# Substitutions in an antibody Fv against a toprim domain protein

The surface covered by this antibody Fv lay on a toprim domain-containing protein from Sphingomonadales. It spanned helices, strands and loops, and mixed aromatic side chains, exposed backbone and many basic residues.

Target sequence: MFSPAEGRLGLAEGIESAMSAYALTGIPTWATLGNERFGLVAIPESVSDLHLFVDHDSGGDPAAERGRDSYLREGRLIQVRRPNSRGTDWNDELQSWLRRKACR

Starting design: VH: QVQLQQPGAELVKPGASVKLSCKASGYTDTNYSMNWVKQRPGQGLEWIGNIYHDDGQANYNERFKSKATLTVDTSSSTAYMQLSSLTSDDSAVYYCARSAFYDADEFYWGQGTLVTVSA VL: EIVMTQAAPSVPVTPGESVSISCRSSKSLLLGPGHTYLYWFLQRPGQSPQLLIYRASDRASGVPDRFSGSGSGTAFTLRISRVEAEDVGVYYCLQTRSPRYTFGAGTKLELK

In silico complex, binder last:
């Protein structure tokens, strides 16, 4: 489990997606360990910039909405980030990025 | 390759508003933001704010929050910045610049729009 | 707000010399391994800025290898080996570690 980095924290459903988001961005990212836990996992008051790394699918949109609603706090920015392709998760996005960089 | 097209110049009167456009061409994915940058003649670059293409979420430099409003039209791949209550201090070149959320080598600039505020 | 300081407003140089341009941030720009949120841009006279360096040390596509970036956390250096006439312009650092980005004031490279 990663500690928040000076007010920045990511949140993803699974461990693989959380690790992939961290690898891509450097943002410490927690795993909720369940779609329904978006909005339920406690977020420290010190987090001023929260990134919701959701899947790009029908499960990700409700999770993002719950997170925006539940985590809203004065002075906190809540950002939703989806993988580029529909039907993919953040591990798919990492693999896609690695393929693009290998072709360079 | 991504290209950003901006109008070359705008001549406007004090107190008016202007809406600047930045049209992206080339492949467009959903994980990028359009940044807006001010440069007065002979001066440095000032970041105004950015807006994410996919959800329209914007971040602003506090100095510009009451001056600038950022929007996107995702269907036309065009970002806009409206500047309100123009004064001579707003005379500058305004650049748009596209940056990827995590893919740091994806950072592209438009040609800039020269805004001249003249009585 | 993260303040970016480029202490030298200009640096005179003779073609063929090597030069270093400095940038400091008021907070660390490192977030995780390999993720330092610092860019270098060159703006040649009459042109838009162009990307030179991302992640403090990675050269953008098409940038000659005589440009190199280095630095840790809060102190960064752009080095230009064997300066050429086309390198004349203003060099800006930019931090994106914060949701509110900030530029340094710029350092103008001038030929003697």
């Amino acid at each position: 489990m990663f500690s928040p980095a000076e007010g920045r924290l990511g949140l993803a459903e699974g461990i693989e997606s959380a690790m992939s988001a961290y690898a891509l961005t450097g943002i410490p990212t927690w795993a909720t360990l369940g779609n329904e836990r978006f909005g339920l996992v406690a977020i420290p008051e010190s987090v001023s910039d929260l990134h919701l790394f959701v899947d790009h699918d029908s499960g990700g949109d409700p999770a993002a909405e719950r997170g925006r609603d539940s985590y809203l706090r004065e002075g906190r920015l809540i950002q939703v980030r989806r993988p580029n392709s529909r039907g993919t998760d953040w591990n798919d996005e990492l693999q896609s990025w690695l393929r693009r960089k290998a072709c360079r | 390759q991504v290209q950003l097209q901006q109008p070359g110049a705008e001549l406007v009167k004090p107190g008016a508003s202007v809406k600047l456009s930045c049209k992206a061409s080339g492949y467009t994915d959903t994980n990028y933001s359009m940044n807006w940058v001010k440069q007065r003649p002979g001066q440095g670059l000032e970041w105004i704010g950015n807006i994410y293409h996919d959800d329209g979420q914007a971040n602003y430099n506090e100095r510009f929050k009451s001056k600038a409003t950022l929007t996107v039209d995702t269907s036309s791949s065009t970002a806009y910045m409206q500047l309100s209550s123009l004064t001579s201090d707003d005379s500058a070149v305004y650049y748009c610049a596209r940056s990827a959320f995590y893919d740091a080598d994806e950072f592209y600039w438009g040609q800039g729009t020269l805004v001249t505020v003249s009585a | 707000e993260i303040v970016m300081t480029q202490a030298a407003p200009s640096v005179p140089v003779t073609p063929g010399e090597s030069v270093s341009i400095s940038c400091r941030s008021s907070k660390s720009l490192l977030l995780g391994p390999g993720h330092t949120y610092l860019y270098w841009f060159l703006q040649r006279p009459g042109q838009s800025p162009q990307l030179l360096i991302y992640r403090a040390s990675d050269r953008a596509s098409g940038v000659p290898d005589r440009f190199s970036g280095s630095g840790s956390g809060t102190a960064f250096t752009l080095r230009i080996s064997r300066v050429e006439a086309e390198d004349v312009g203003v060099y800006y650092c930019l931090q994106t570690r914060s949701p509110r980005y900030t530029f340094g004031a710029g350092t103008k490279l001038e030929l003697k």

Every complex was modelled and every outcome predicted from those models; nothing was measured. Binder residues carry HC (heavy chain) or LC (light chain) and are numbered sequentially along each chain, while unprefixed residues belong to the target. Each step was made on, and compared with, the best design so far, called the reference.

## Step 1: LC p.Tyr37Trp

The predicted binding verdict for LC p.Tyr37Trp was steady. Tyrosine had hydrogen-bonded to the Thr25 backbone, whereas tryptophan packed against that residue. Packing may have offset the lost bond, and the starting design remained the reference.

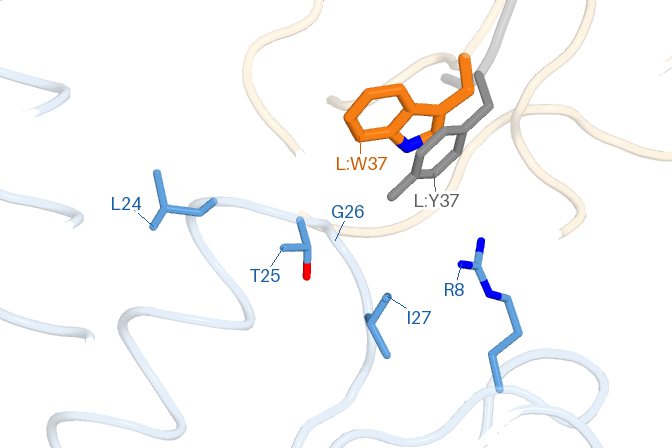
LC p.Tyr37Trp, with the old side chain gray, the new one orange, and target residues including Leu24, Thr25 and Gly26 blue. Only one of the repeated predictions is pictured each time, with dashes for its possible hydrogen bonds; a bond that most other predictions lack is treated as absent in the text.

## Step 2: HC p.Asn59Val and LC p.Gly32Ser

Carrying HC p.Asn59Val and LC p.Gly32Ser, the binder was predicted to attach far more firmly. Both original residues had only grazed the target. Valine now rested on Leu77, a natural hydrophobic pairing, while serine packed against Tyr22 and Gly26 and hydrogen-bonded to the Gly26 backbone. Elsewhere, HC Asp54 gained a salt bridge with Arg82. The credit could not be divided, and both substitutions entered the reference.

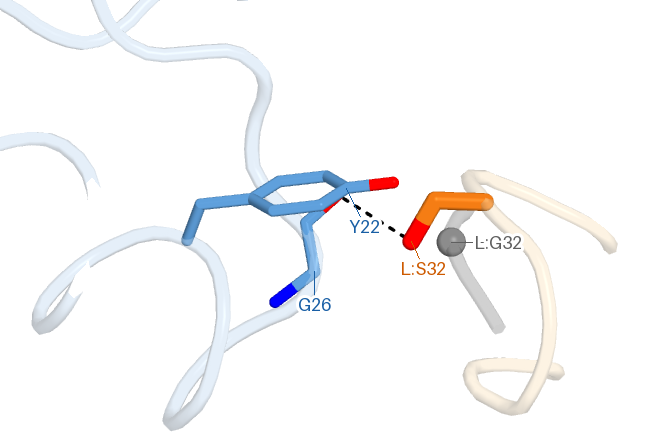
LC p.Gly32Ser beside target Tyr22 and Gly26.

## Step 3: HC p.Tyr52Gln and HC p.Glu106His

Under HC p.Tyr52Gln and HC p.Glu106His, the modelled interface became weaker. Glutamine replaced ring packing on Arg81 with hydrogen bonds to Arg81 and the Val80 backbone, perhaps a poor exchange. HC position 106 had no stable contact before or after, although losing negative charge near a basic surface could also have mattered. Neither was kept.

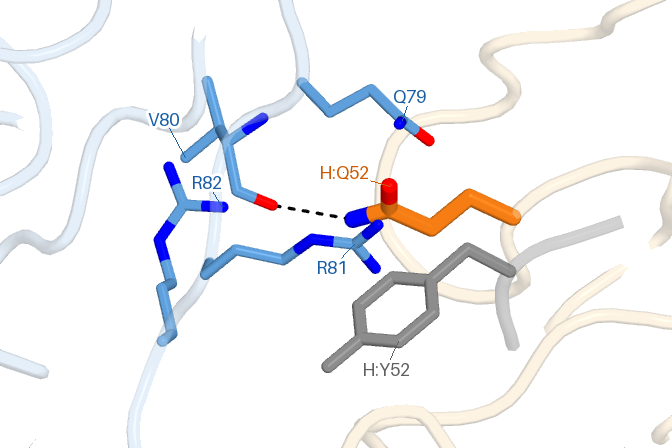
HC p.Tyr52Gln with target Val80 and Arg81.

## Step 4: HC p.Asp54Ser and LC p.Leu31Phe

The thing to know about HC p.Asp54Ser with LC p.Leu31Phe was that the pair weakened the predicted interaction. Serine gave up the salt bridge to Arg82, while phenylalanine retained the leucine's contacts and added Ala5. The lost charge pair seemed the likelier cause, and the reference stood.

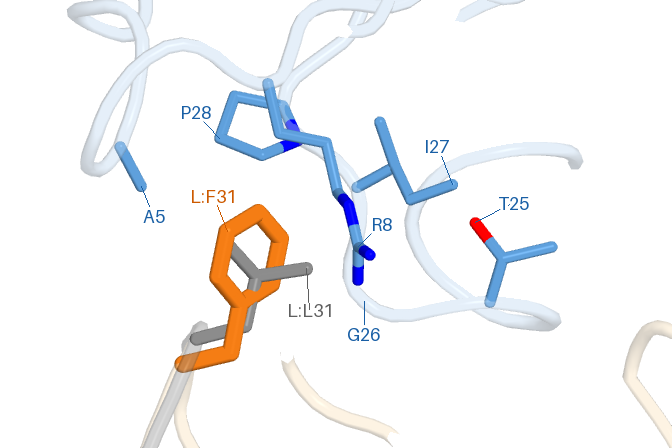
LC p.Leu31Phe among target Ala5, Arg8, Ile27 and Pro28.

## Step 5: LC p.Pro33Ile

In summary, LC p.Pro33Ile was computed to be a neutral change. Proline had only brushed Tyr22, and isoleucine found no lasting contact, so little was apparently at stake. Proline stayed.

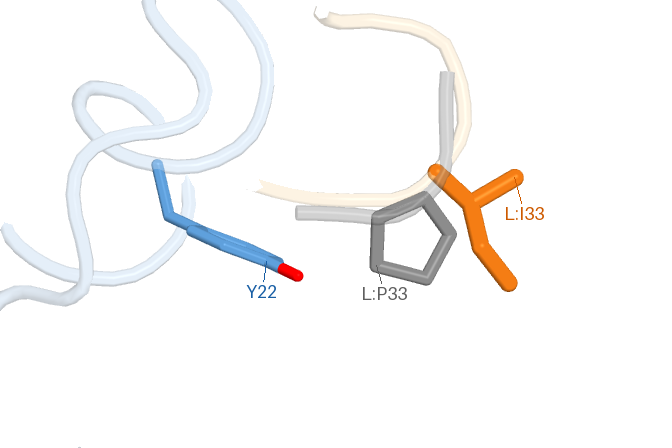
LC p.Pro33Ile with target Tyr22.

## Step 6: HC p.Tyr52Phe and LC p.Leu31Arg

Provided HC p.Tyr52Phe and LC p.Leu31Arg were present, the binder's hold was expected to loosen. Phenylalanine still lay against Arg81, but arginine abandoned the leucine's packing with Arg8, Gly26, Ile27 and Pro28 for Ala5 alone. Nearby hydrogen bonds to Gly26 also vanished. A positive side chain probably suited this largely nonpolar patch beside Arg8 poorly. Both were dropped.

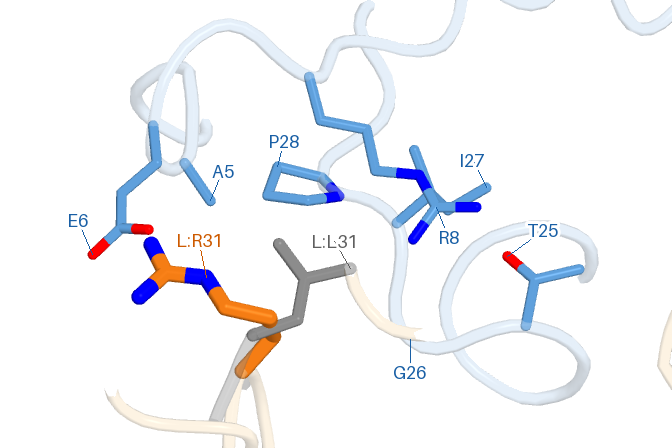
LC p.Leu31Arg with target Ala5, Arg8, Ile27 and Pro28.

## Step 7: HC p.Asp29Tyr and LC p.His35Tyr

For HC p.Asp29Tyr with LC p.His35Tyr, the verdict was that predicted binding worsened. HC Tyr29 scarcely reached Asn84, against which aspartate had packed. LC Tyr35 kept the histidine's packing on Thr25 and Gly26, but its hydrogen bond went to the backbone of Ala23 instead of Gly26. Either change could have been responsible, and neither was retained.

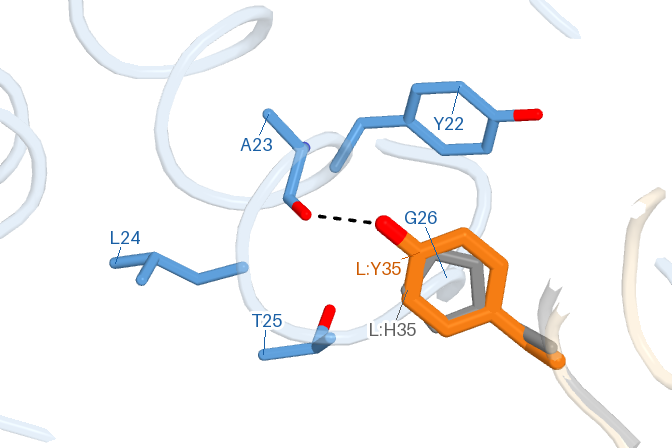
LC p.His35Tyr beside target Ala23, Thr25 and Gly26.

## Step 8: HC p.Asp103Leu

Carrying HC p.Asp103Leu, the binder was predicted to attach less firmly. Leucine still touched Trp97 but could reproduce neither the aspartate's hydrogen bond to it nor the salt bridges to Arg100 and Lys101. HC Phe101 also lost much of its packing. This basic stretch appeared to prefer a carboxylate, and aspartate stayed.

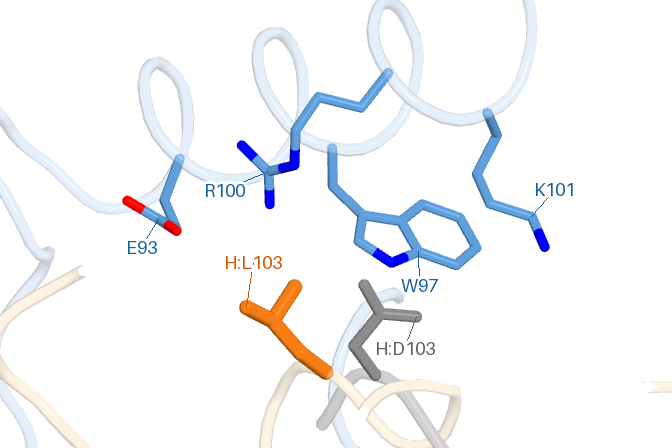
HC p.Asp103Leu with target Trp97, Arg100 and Lys101.

## Step 9: HC p.Tyr52Arg and HC p.Tyr102Phe

Under HC p.Tyr52Arg and HC p.Tyr102Phe, the modelled interface became far weaker. Arginine hydrogen-bonded to the Val80 backbone but put positive charge beside Arg81, and the HC Asp54 bridge to Arg82 disappeared. Phenylalanine preserved most packing but, lacking a hydroxyl, lost the hydrogen bonds to Glu93 and Arg100. Repulsion and lost bonds plausibly added up, and the pair was discarded.

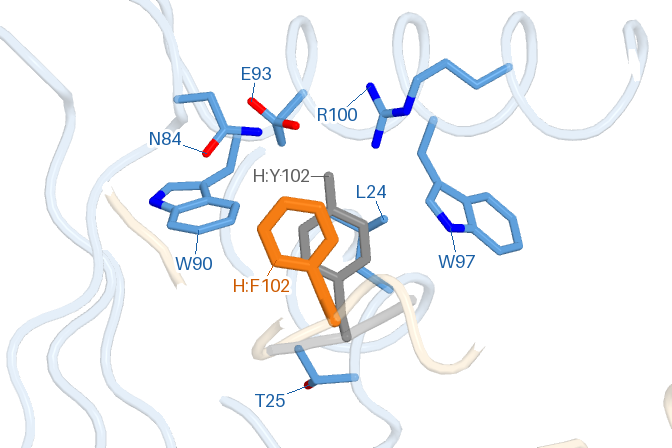
HC p.Tyr102Phe among target Trp90, Glu93, Trp97 and Arg100.

## Step 10: HC p.Thr30Tyr and HC p.Tyr52Leu

The point about HC p.Thr30Tyr with HC p.Tyr52Leu was that they weakened the predicted interaction. HC position 30 kept its backbone hydrogen bond to Asn84 but lost the side-chain one. Leucine still met Arg81, though perhaps less well than a flat ring. The reference was unchanged.

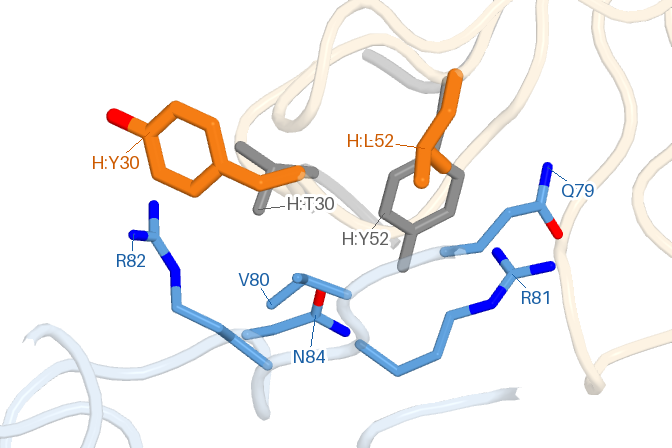
HC p.Tyr52Leu and HC p.Thr30Tyr with target Arg81 and Asn84.

## Step 11: LC p.His35Phe

LC p.His35Phe amounted to a predicted improvement. Phenylalanine gave up the histidine's hydrogen bond to the Gly26 backbone, kept Thr25 and Gly26 as packing partners and added Leu24. Nonpolar contact apparently outweighed the bond. Tyrosine in step 7 had not packed against Leu24, and it came with another substitution that clouded the comparison. LC Phe35 joined the reference.

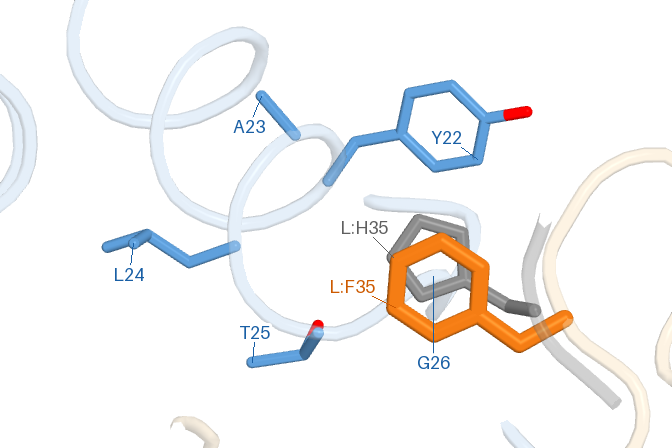
LC p.His35Phe beside target Leu24, Thr25 and Gly26.

## Step 12: HC p.Ala100His and HC p.Asp105Pro

Provided HC p.Ala100His and HC p.Asp105Pro were present, the binder's hold was expected to tighten. Neither alanine nor histidine made a stable contact, and proline surrendered salt bridges to Lys101 and Arg104. HC Asp103 switched its bridge from Lys101 to Arg104 and gained packing against Trp97. These contacts did not clearly explain the gain, though proline may have stiffened the loop favorably. Both were carried forward.

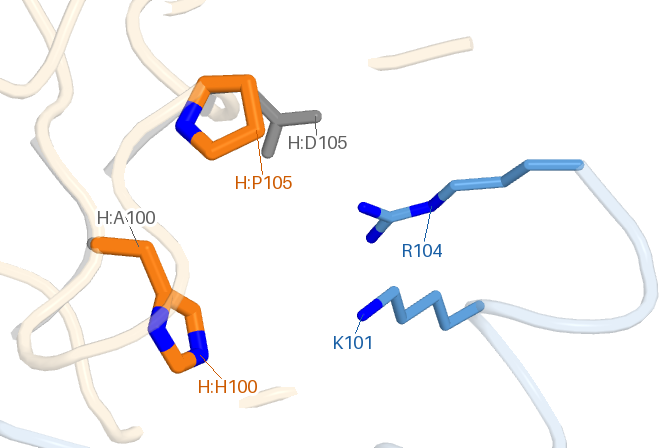
HC p.Asp105Pro and HC p.Ala100His with target Lys101 and Arg104.

## Step 13: HC p.Tyr102Ser and LC p.Leu31Phe

The verdict on HC p.Tyr102Ser with LC p.Leu31Phe was that predicted binding worsened greatly. Serine retained contact with Trp90 and a hydrogen bond to Glu93, but lost Leu24, Thr25, Trp97 and Arg100. Phenylalanine kept the leucine's partners and added Gly26, so the missing tyrosine was the likelier cause. Neither was adopted.

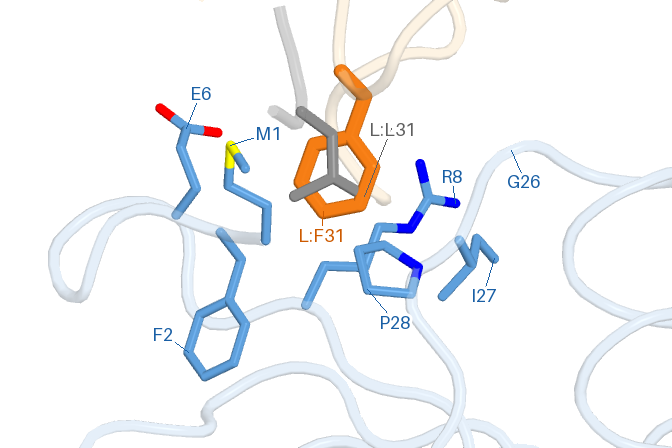
LC p.Leu31Phe with target Arg8, Gly26, Ile27 and Pro28.

## Step 14: HC p.Phe101Asp and LC p.Arg55Ile

Carrying HC p.Phe101Asp and LC p.Arg55Ile, the binder was expected to attach less firmly. Aspartate formed a salt bridge with Arg81 but forfeited the ring's packing against Thr25, His51, Phe53 and Trp90. Isoleucine lost only a glancing contact with Leu24. A charge pair probably could not replace the filling of this aromatic site, and the reference stood.

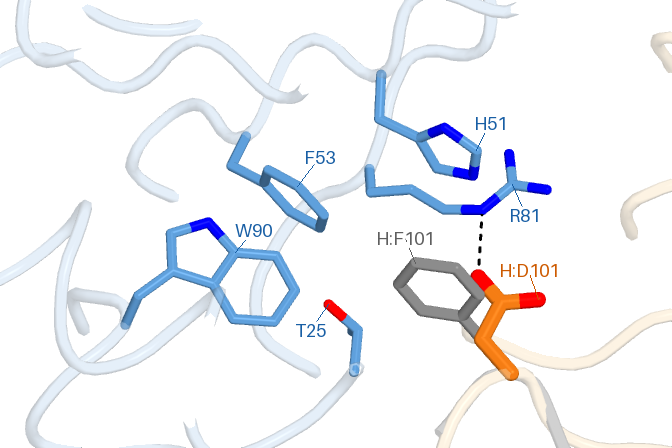
HC p.Phe101Asp among target His51, Phe53, Arg81 and Trp90.

## Step 15: HC p.Tyr102Lys and LC p.Pro33Thr

Under HC p.Tyr102Lys and LC p.Pro33Thr, the predicted interface became much weaker. The binder could not be placed reliably, so no new contacts could be read. Tyrosine had been extensively engaged and proline peripheral, which cast suspicion on the lysine. Both were dropped.

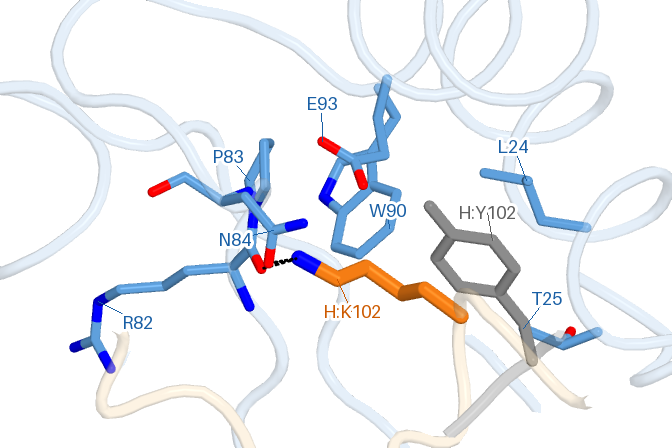
HC p.Tyr102Lys with target Leu24, Trp90 and Glu93.

## Step 16: HC p.Tyr102Trp and LC p.Ser32Phe

The thing to know about HC p.Tyr102Trp with LC p.Ser32Phe was that they greatly weakened the predicted interaction. Tryptophan kept the tyrosine's packing partners but lost the hydrogen bonds to Glu93 and Arg100. Phenylalanine packed against Tyr22 and Pro28, where serine had only skimmed Pro28. Extra bulk apparently failed to replace the hydroxyl, and neither was kept.

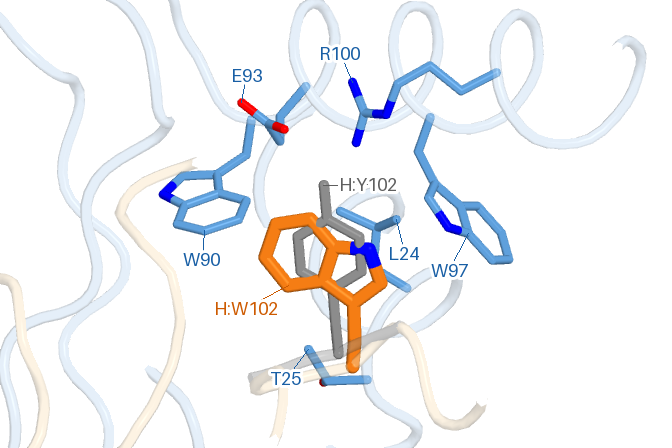
HC p.Tyr102Trp among target Trp90, Glu93, Trp97 and Arg100.

## The resulting design and what the target favored

The best design came from step 12 and was predicted to bind far better than the start. It carried HC p.Asn59Val, HC p.Ala100His, HC p.Asp105Pro, LC p.Gly32Ser and LC p.His35Phe.

Final design: VH: QVQLQQPGAELVKPGASVKLSCKASGYTDTNYSMNWVKQRPGQGLEWIGNIYHDDGQAVYNERFKSKATLTVDTSSSTAYMQLSSLTSDDSAVYYCARSHFYDAPEFYWGQGTLVTVSA VL: EIVMTQAAPSVPVTPGESVSISCRSSKSLLLSPGFTYLYWFLQRPGQSPQLLIYRASDRASGVPDRFSGSGSGTAFTLRISRVEAEDVGVYYCLQTRSPRYTFGAGTKLELK

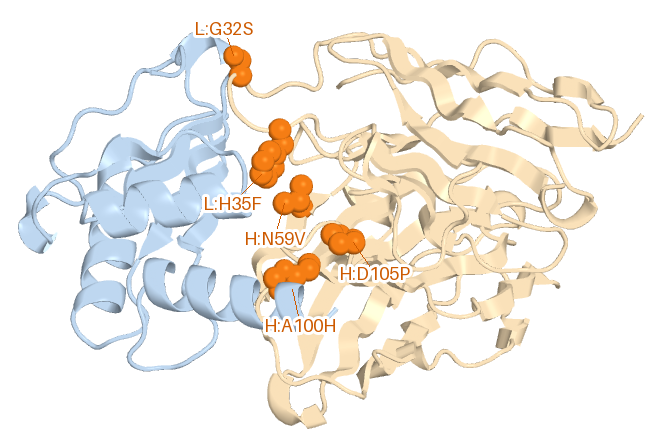
The whole final complex, with the target pale blue, the binder pale orange and side chains differing from the start as orange spheres.

The predictions favored an aromatic center, with HC Phe101 against His51, Phe53 and Trp90, and HC Tyr102 supplying both a ring and a hydroxyl for Glu93 and Arg100. Every design replacing that tyrosine fared far worse, although each carried a second substitution. Around this center, single substitutions supported an acid at HC 103 and a nonpolar ring at LC 35. Paired ones suggested tyrosine at HC 52, an acid at HC 54 and leucine at LC 31, and favored HC Val59 with LC Ser32, and HC His100 with HC Pro105.

The models disfavored designs that put positive charge beside Arg8 or Arg81, removed the central rings, or gave up the salt bridges of HC Asp54 or HC Asp103.